Designing a minibinder against an Aeromonas epimerase/dehydratase

The starting design is a helical minibinder of 63 residues, modelled against a nucleoside-diphosphate sugar epimerase/dehydratase from Aeromonas.

Target sequence: MTHYNLFESAPCCIHLFSFLEFLREQKKIDFMPHSRLDTKGLGRKMLIFGAGEAGKKVHDILKNKYIIMAFVDNDATKHDDILNGLPIISPRTIANIDFDVIYIASQYRKEIYCQLIDDIGIEPKKLIF

Starting design: SRSLMERKVLKLSEEQLMEVFEIYAKEKGISLKEIKFKSKDEVFDYFEKSPRIKKKIESLLNQ

Co-folded model of the target and the binder:
């Protein structure tokens, strides 16, 4: 049985994700939202992917700095709900929205990152995780 | 131990690093989402050998 290099076989989105995670680990970057944001070159219209406790915290921290348009969540049971005064929308509608950046506020950051790139076609430079 | 190039890259913001990866992708004739590599060392080695990327990184570090 061959020894399998899991990284080499991973989808391309995992390669870029893993490189960014490596740099964050080496820099000892705080997981607070504002510590990972560099707004130079990024606009001010934000979607928050994750309508849970992490997403609520991100909204509270960033609402005075960004125009947060909506929460996005894979859980269809949330899609008619309001969170922190904002709609929770389906990922299927992201392509129809004029946003600048998506903040991924979820423990499933890796999976959501790849979903946004591979399934929805969002440019990696528009994603913050 | 870290290479010199790795130390330089560690000083870049993630936005600045995306600018570098845009050049990397362009030189390879691919898009950002198509980037693949065997290891992080492969990436640092490429950055060190590419005059355009080296120049870009030095420019970003001198801002």
């Amino acid at each position: 049985m061959t020894h399998y290099n899991l990284f080499e076989s991973a989808p391309c989105c995992i390669h870029l994700f893993s490189f960014l995670e490596f740099l964050r680990e080496q820099k000892k970057i705080d997981f607070m939202p504002h510590s990972r944001l560099d707004t130079k070159g990024l606009g001010r219209k934000m979607l928050i992917f994750g309508a849970g406790e992490a997403g609520k915290k991100v909204h509270d921290i960033l609402k005075n700095k960004y125009i947060i348009m909506a929460f996005v969540d894979n859980d269809a049971t949330k899609h008619d709900d309001i969170l922190n005064g904002l709609p929770i929308i389906s990922p299927r509608t992201i392509a129809n929205i004029d946003f600048d950046v998506i903040y991924i506020a979820s423990q499933y950051r890796k999976e959501i990152y790849c979903q946004l790139i591979d399934d929805i076609g969002i440019e990696p430079k528009k994603l913050i995780f | 131990s870290r290479s010199l190039m790795e130390r330089k890259v560690l000083k870049l913001s993630e936005e600045q690093l995306m600018e570098v990866f845009e050049i990397y992708a362009k030189e390879k004739g691919i898009s950002l989402k198509e980037i693949k590599f065997k290891s992080k060392d492969e990436v640092f080695d490429y950055f060190e050998k590419s005059p355009r990327i080296k120049k870009k990184i030095e420019s970003l570090l001198n801002q």

The binder's first three helices and their connecting loops gather around a target helix bearing Leu16, Phe19, Phe22 and Leu23. At the edges, binder Glu14 and Glu22 form salt bridges with target Arg24 and Lys125. Computation, not experiment, lies behind every structure and every effect on binding described here. Each round swaps binder residues in the incumbent, the best design so far, and compares the variant with it.

Q: Arg2 hydrogen-bonds to target Gln26, while Ser13 and Gln63 have no steady partner. Is a variant with arginine 2 to tyrosine, serine 13 to threonine and glutamine 63 to arginine predicted to bind worse?

A: Yes, far worse, and it has no reliable placement on the target. Losing the arginine's hydrogen bond may matter, but the three swaps cannot be separated.

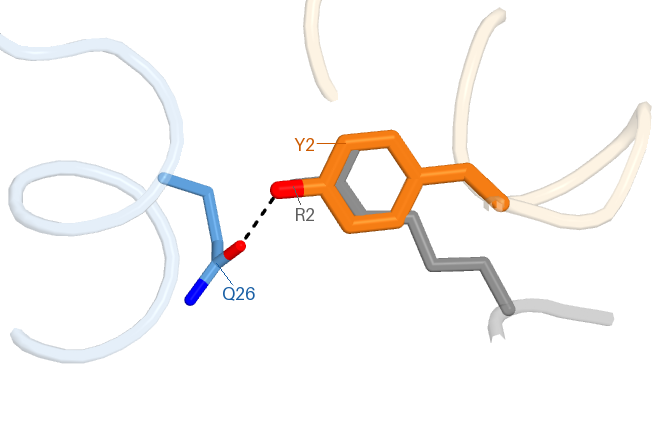
Arginine 2 to tyrosine beside target Gln26, with the old side chain gray, the new one orange and the target blue. Throughout, dashed lines are the polar contacts of just the one model drawn; a bond that most other predictions lack is treated as absent in the text.

Q: Val9 touches target Leu23, Leu10 touches Leu23, Gln26 and Lys27, and Phe21 meets Leu16 and Phe19. Might valine 9 to leucine, leucine 10 to lysine and phenylalanine 21 to tyrosine weaken predicted binding?

A: Yes, greatly, and the pose becomes uncertain. Adding a charge and a hydroxyl at largely greasy contacts is a plausible cause.

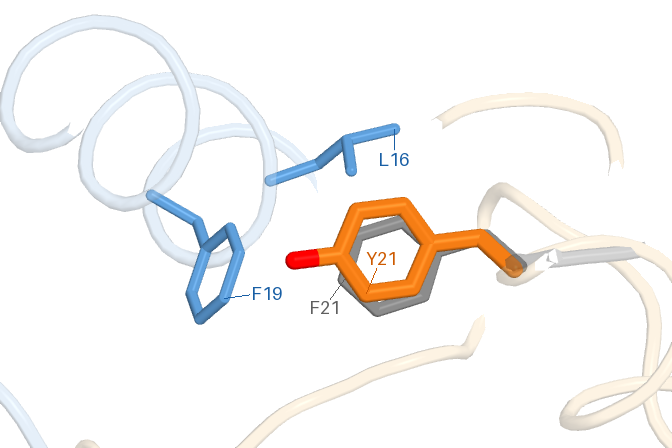
Phenylalanine 21 to tyrosine, with target Leu16 and Phe19.

Q: Glu15 lies against target Lys40 and the like-charged Asp38, and loop residue Leu32 rests on Pro124. Going by the prediction, are glutamate 15 to aspartate and leucine 32 to methionine worth making for tighter binding?

A: No, the variant is expected to bind worse. Met32 keeps the proline contact, but Asp15 only grazes target Arg36, Thr39 and Lys40. The shorter side chain may cover that surface less well, though either swap could be responsible.

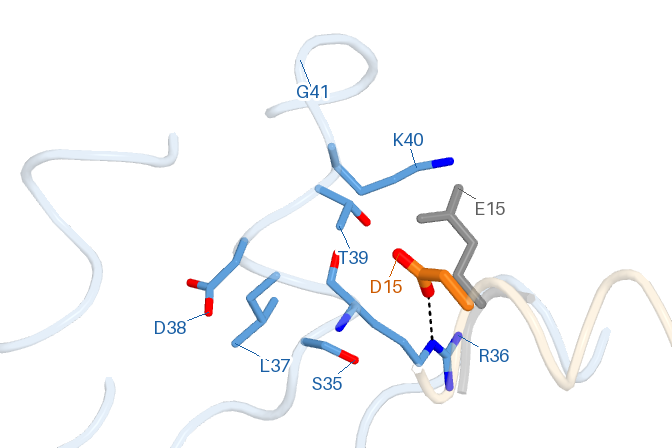
Glutamate 15 to aspartate, with target residues Ser35 through Gly41.

Q: Leu12's backbone hydrogen-bonds to target Lys27, Leu17 touches Phe19, and Lys36 meets Cys12 and His15 while bonding to Glu8's backbone. Do leucine 12 to tyrosine, leucine 17 to tyrosine and lysine 36 to proline cost predicted affinity?

A: Yes, a great deal, and no dependable complex emerges. The rings may crowd the interface, or proline may distort the loop.

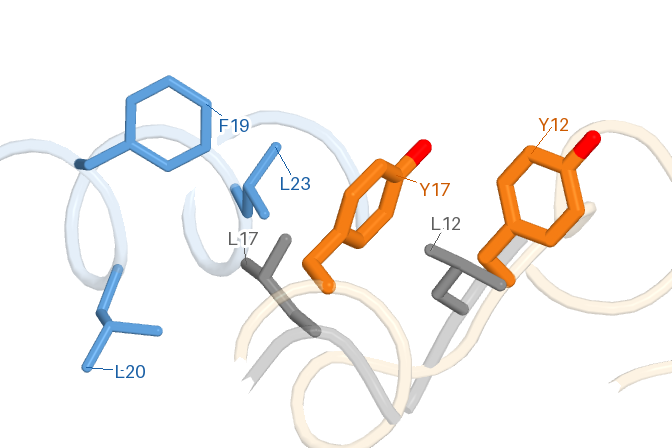
Leucine 12 to tyrosine and leucine 17 to tyrosine, with target Phe19, Leu20 and Leu23.

Q: Ser13 has no regular contact, Leu17 touches target Phe19, and Phe44, on the third helix, meets Phe19 and Phe22. Is modelled binding better after serine 13 to isoleucine, leucine 17 to valine and phenylalanine 44 to histidine, or not?

A: It is much worse, with the binder's position unresolved. A smaller residue at 17 and a more polar ring at 44 could both weaken the packing around target Phe19.

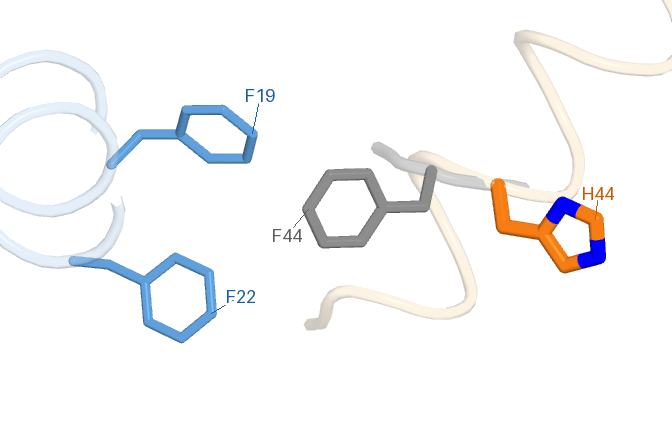
Phenylalanine 44 to histidine, with target Phe19 and Phe22.

Q: Hypothetically, would glutamate 15 to leucine, which removes the acid lying against target Asp38 and Lys40, make predicted binding worse or better?

A: Worse. Leu15 finds target Leu42 instead, and binder Met18 gains Pro124, but binder Lys36 loses Cys12. Removing the like charge is apparently not enough in this setting.

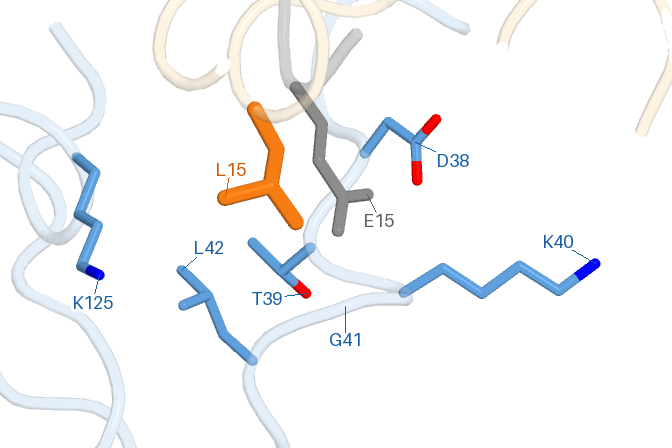
Glutamate 15 to leucine, with target Asp38 through Leu42 and Lys125.

Q: Glu15 sits by target Asp38 and Lys40, and loop residue Ile35 only brushes Cys12 and His15. Is a variant with glutamate 15 to serine and isoleucine 35 to tryptophan computed to bind worse?

A: Yes. Ser15 touches target Asp38 and bonds to Lys40's backbone, and Trp35 spreads over His15, Leu16 and Phe19. However, binder Leu17, Leu32 and Lys36 lose target Phe19, Pro124 and Cys12, respectively, so the large ring may gain contacts at its neighbours' expense.

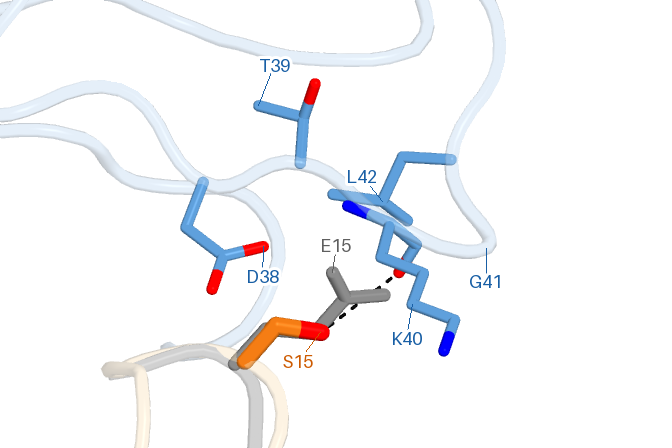
Glutamate 15 to serine, with target Asp38 through Leu42.

Q: Arg2 bonds to target Gln26, Leu10 lies on Leu23, Gln26 and Lys27, and Glu34 skims Cys12. Might arginine 2 to glutamate, leucine 10 to isoleucine and glutamate 34 to aspartate make a weaker predicted binder?

A: Far weaker, with no trustworthy pose. The charge reversal at 2 or the altered branching at 10 could be the cause.

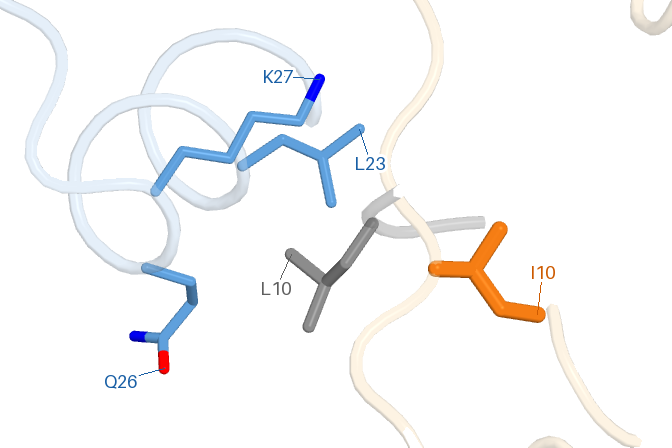
Leucine 10 to isoleucine, with target Leu23, Gln26 and Lys27.

Q: The binder's Lys40, on its third helix, lies across target Phe19 and Phe22. Does the prediction make lysine 40 to histidine worth synthesizing?

A: No. Expected binding is far worse, and the docking is uncertain. Lysine's long, flexible carbon chain probably covers those rings in a way that the shorter, stiffer histidine cannot.

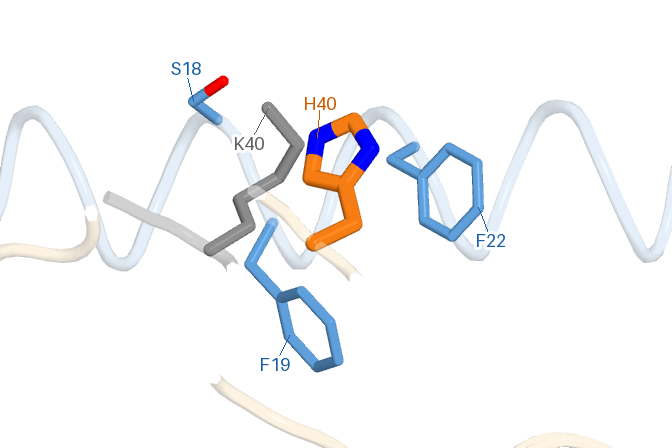
Lysine 40 to histidine, with target Ser18, Phe19 and Phe22.

Q: Phe21 contacts target Leu16 and Phe19, and Phe44 contacts Phe19 and Phe22. Is predicted affinity lost with phenylalanine 21 to tyrosine and phenylalanine 44 to methionine?

A: Yes, heavily, and the binder has no convincing placement. The patch seems to prefer plain aromatic rings, although this pair does not show which one matters more.

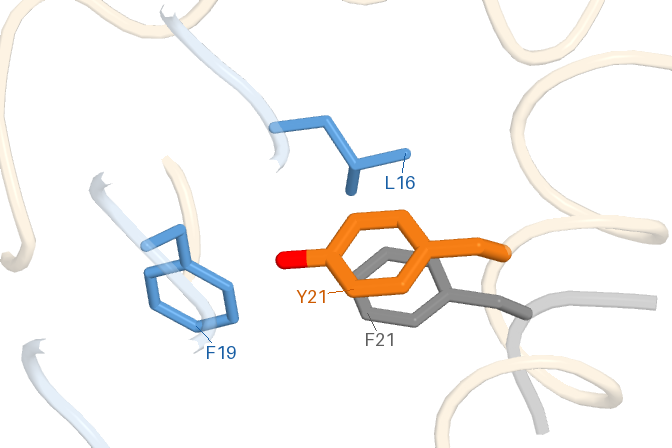
Phenylalanine 21 to tyrosine, with target Leu16 and Phe19.

Q: Loop residue Lys38 makes only glancing contact with target Phe7 and Glu8. Is computed binding better after lysine 38 to glycine, or not?

A: No, it is worse. Gly38 has no lasting contact, and so small a loss hardly explains the result. Glycine may loosen the loop that holds binder Phe37 against the target.

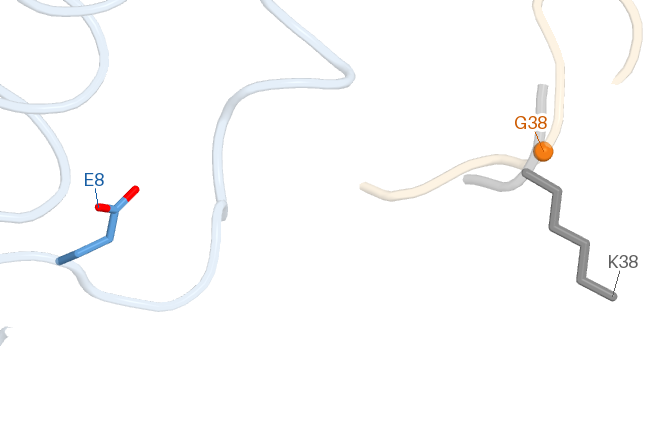
Lysine 38 to glycine, with target Glu8.

Q: Glu15 neighbours target Asp38 and Lys40, while Glu22 pairs with Lys125. Would glutamate 15 to lysine and glutamate 22 to lysine be expected to hurt binding or help it?

A: To hurt it severely, and the pose is left in doubt. Turning the salt bridge with target Lys125 into a meeting of positive charges is a likely contributor.

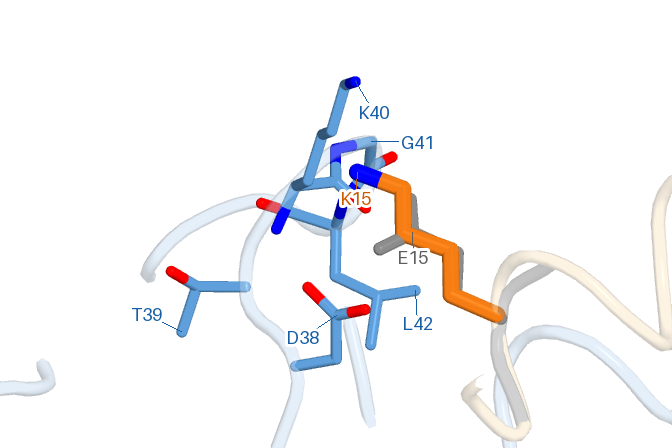
Glutamate 15 to lysine, with target Asp38 through Leu42.

Q: Glu14, on the second helix, rests against target Arg24 and forms a salt bridge with it. Is the glutamate 14 to histidine variant predicted to bind worse?

A: No, better, and it becomes the incumbent. His14 nestles against target Leu20, Ile128 and Phe129 and hydrogen-bonds to the backbone of Leu127. Binder Leu17 trades target Phe19 for Leu20, and binder Lys33 gains Cys13 as Lys36 loses Cys12. A ring that both packs and hydrogen-bonds seems worth more here than the salt bridge.

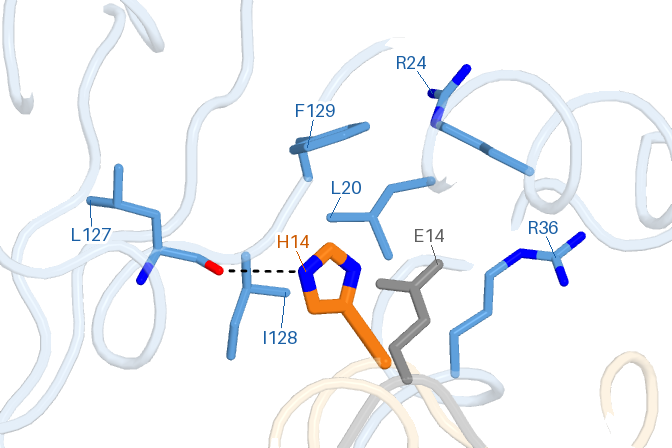
Glutamate 14 to histidine, with target Leu20, Arg24, Leu127, Ile128 and Phe129.

Q: In the His14 incumbent, Leu10 touches target Leu23 and Gln26, and Phe21 is the partner of Leu16 and Phe19. Might leucine 10 to tryptophan and phenylalanine 21 to tyrosine weaken modelled binding?

A: Yes, sharply, and no credible pose remains. Tryptophan may be too bulky. Tyr21 has now appeared in three poor variants, though never alone.

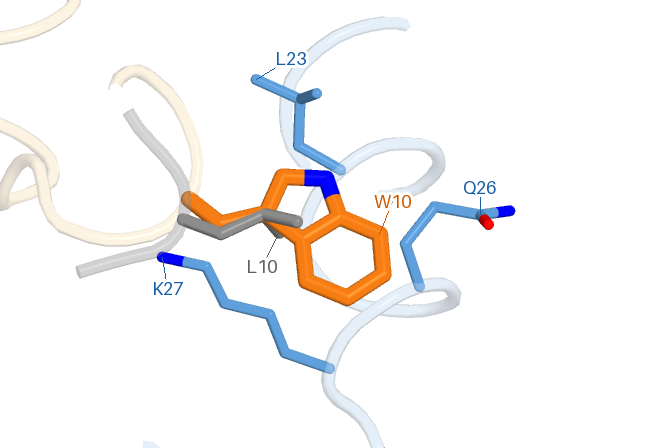
Leucine 10 to tryptophan, with target Leu23, Gln26 and Lys27.

Q: Glu15 now forms a salt bridge with target Arg44 while staying near Asp38, and Lys33 touches Cys13 and Ile117. Do glutamate 15 to leucine and lysine 33 to arginine look worth making for tighter predicted binding?

A: Yes, binding is expected to improve, and both swaps enter the incumbent. Leu15 lies against target Asp38, Arg44 and Ile128, and both it and His14 make backbone hydrogen bonds to Asp38. Arg33 keeps the lysine's partners. Leucine fared worse here earlier, so His14 may have brought a nonpolar surface within its reach.

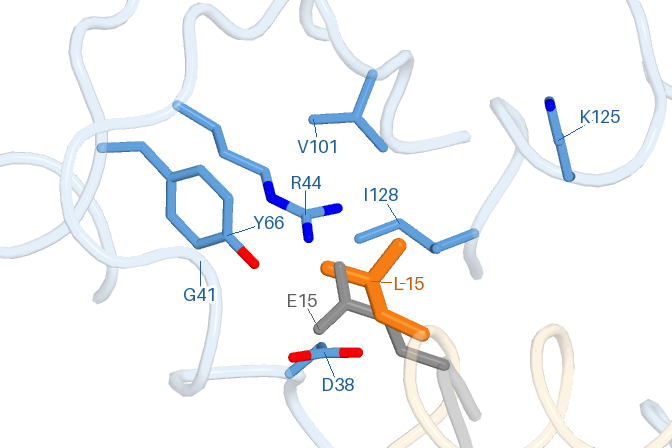
Glutamate 15 to leucine, with target Asp38, Arg44 and Ile128.

Q: Leu17 touches target Leu20 and Leu23, Arg33 touches Cys13 and Ile117, and Arg52, on the fourth helix, has no steady partner. Do leucine 17 to isoleucine, arginine 33 to lysine and arginine 52 to lysine lower predicted affinity?

A: No, they raise it, and all three are carried forward. Ile17 touches only target Leu23, the restored Lys33 keeps both partners, and Lys52 stays clear of the target. These contacts do not explain the gain.

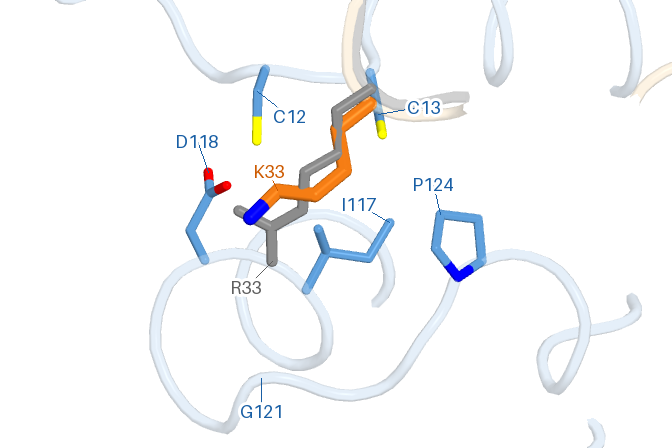
Arginine 33 to lysine, with target Cys13, Ile117 and Pro124.

Q: Leu15 now rests on target Asp38 and Ile128. Is predicted binding better after leucine 15 to glutamate, or not?

A: It is worse. Glu15 recovers the salt bridge with target Arg44, but sits beside the like-charged Asp38 and no longer touches Ile128. Binder Glu22 also loses its packing against Lys125. This lone swap shows that leucine is favored in the present design, probably because it covers Ile128 without repelling Asp38.

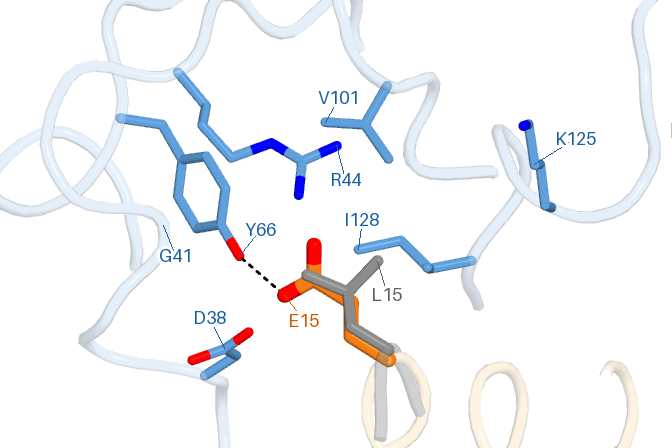
Leucine 15 to glutamate, with target Asp38, Arg44, Lys125 and Ile128.

Q: Leu10 meets target Leu23 and Gln26, Lys36 meets His15, and Phe37 covers His15 and Phe19 with a backbone hydrogen bond to His15. Would leucine 10 to phenylalanine, lysine 36 to methionine and phenylalanine 37 to tyrosine make computed binding worse or better?

A: Much worse, and the arrangement of the complex is uncertain. Extra bulk at 10 or a hydroxyl near target Phe19 could be responsible.

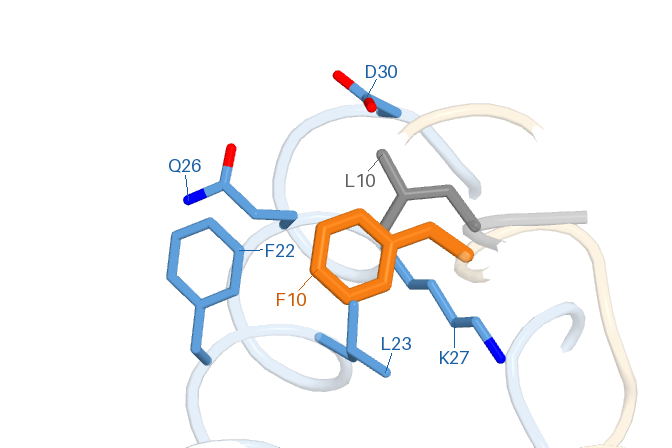
Leucine 10 to phenylalanine, with target Phe22, Leu23, Gln26, Lys27 and Asp30.

The best design carries glutamate 14 to histidine, glutamate 15 to leucine, leucine 17 to isoleucine and arginine 52 to lysine. It is predicted to bind far better than the start, with a confidently modelled interface.

Final design: SRSLMERKVLKLSHLQIMEVFEIYAKEKGISLKEIKFKSKDEVFDYFEKSPKIKKKIESLLNQ

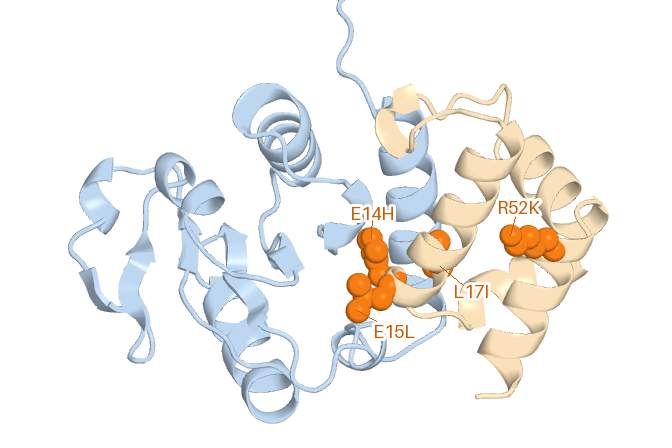
The whole final complex, with the target pale blue, the binder pale orange and side chains that differ from the start as orange spheres.

The predictions favor keeping a nonpolar cover over the target's helix. Binder Phe21, Phe37, Val43, Phe44 and the carbon chain of Lys40 surround target Phe19, while Val9, Leu10 and Ile17 cover Leu23. Every variant that altered binder position 10, 21, 37, 40 or 44 fared far worse, although only position 40 was tested alone. Added bulk or polar rings in this core look risky, as does glycine at loop position 38.

At the rim, the best design keeps binder Arg2 against target Gln26 and Asp30, and binder Glu22 paired with target Lys125, and variants reversing either charge did badly. The room for gain lies on the second helix, where the predictions favor histidine at 14, reaching target Leu20, Ile128, Phe129 and the Leu127 backbone. Once that histidine is in place, they favor leucine at 15 over an acid beside target Asp38.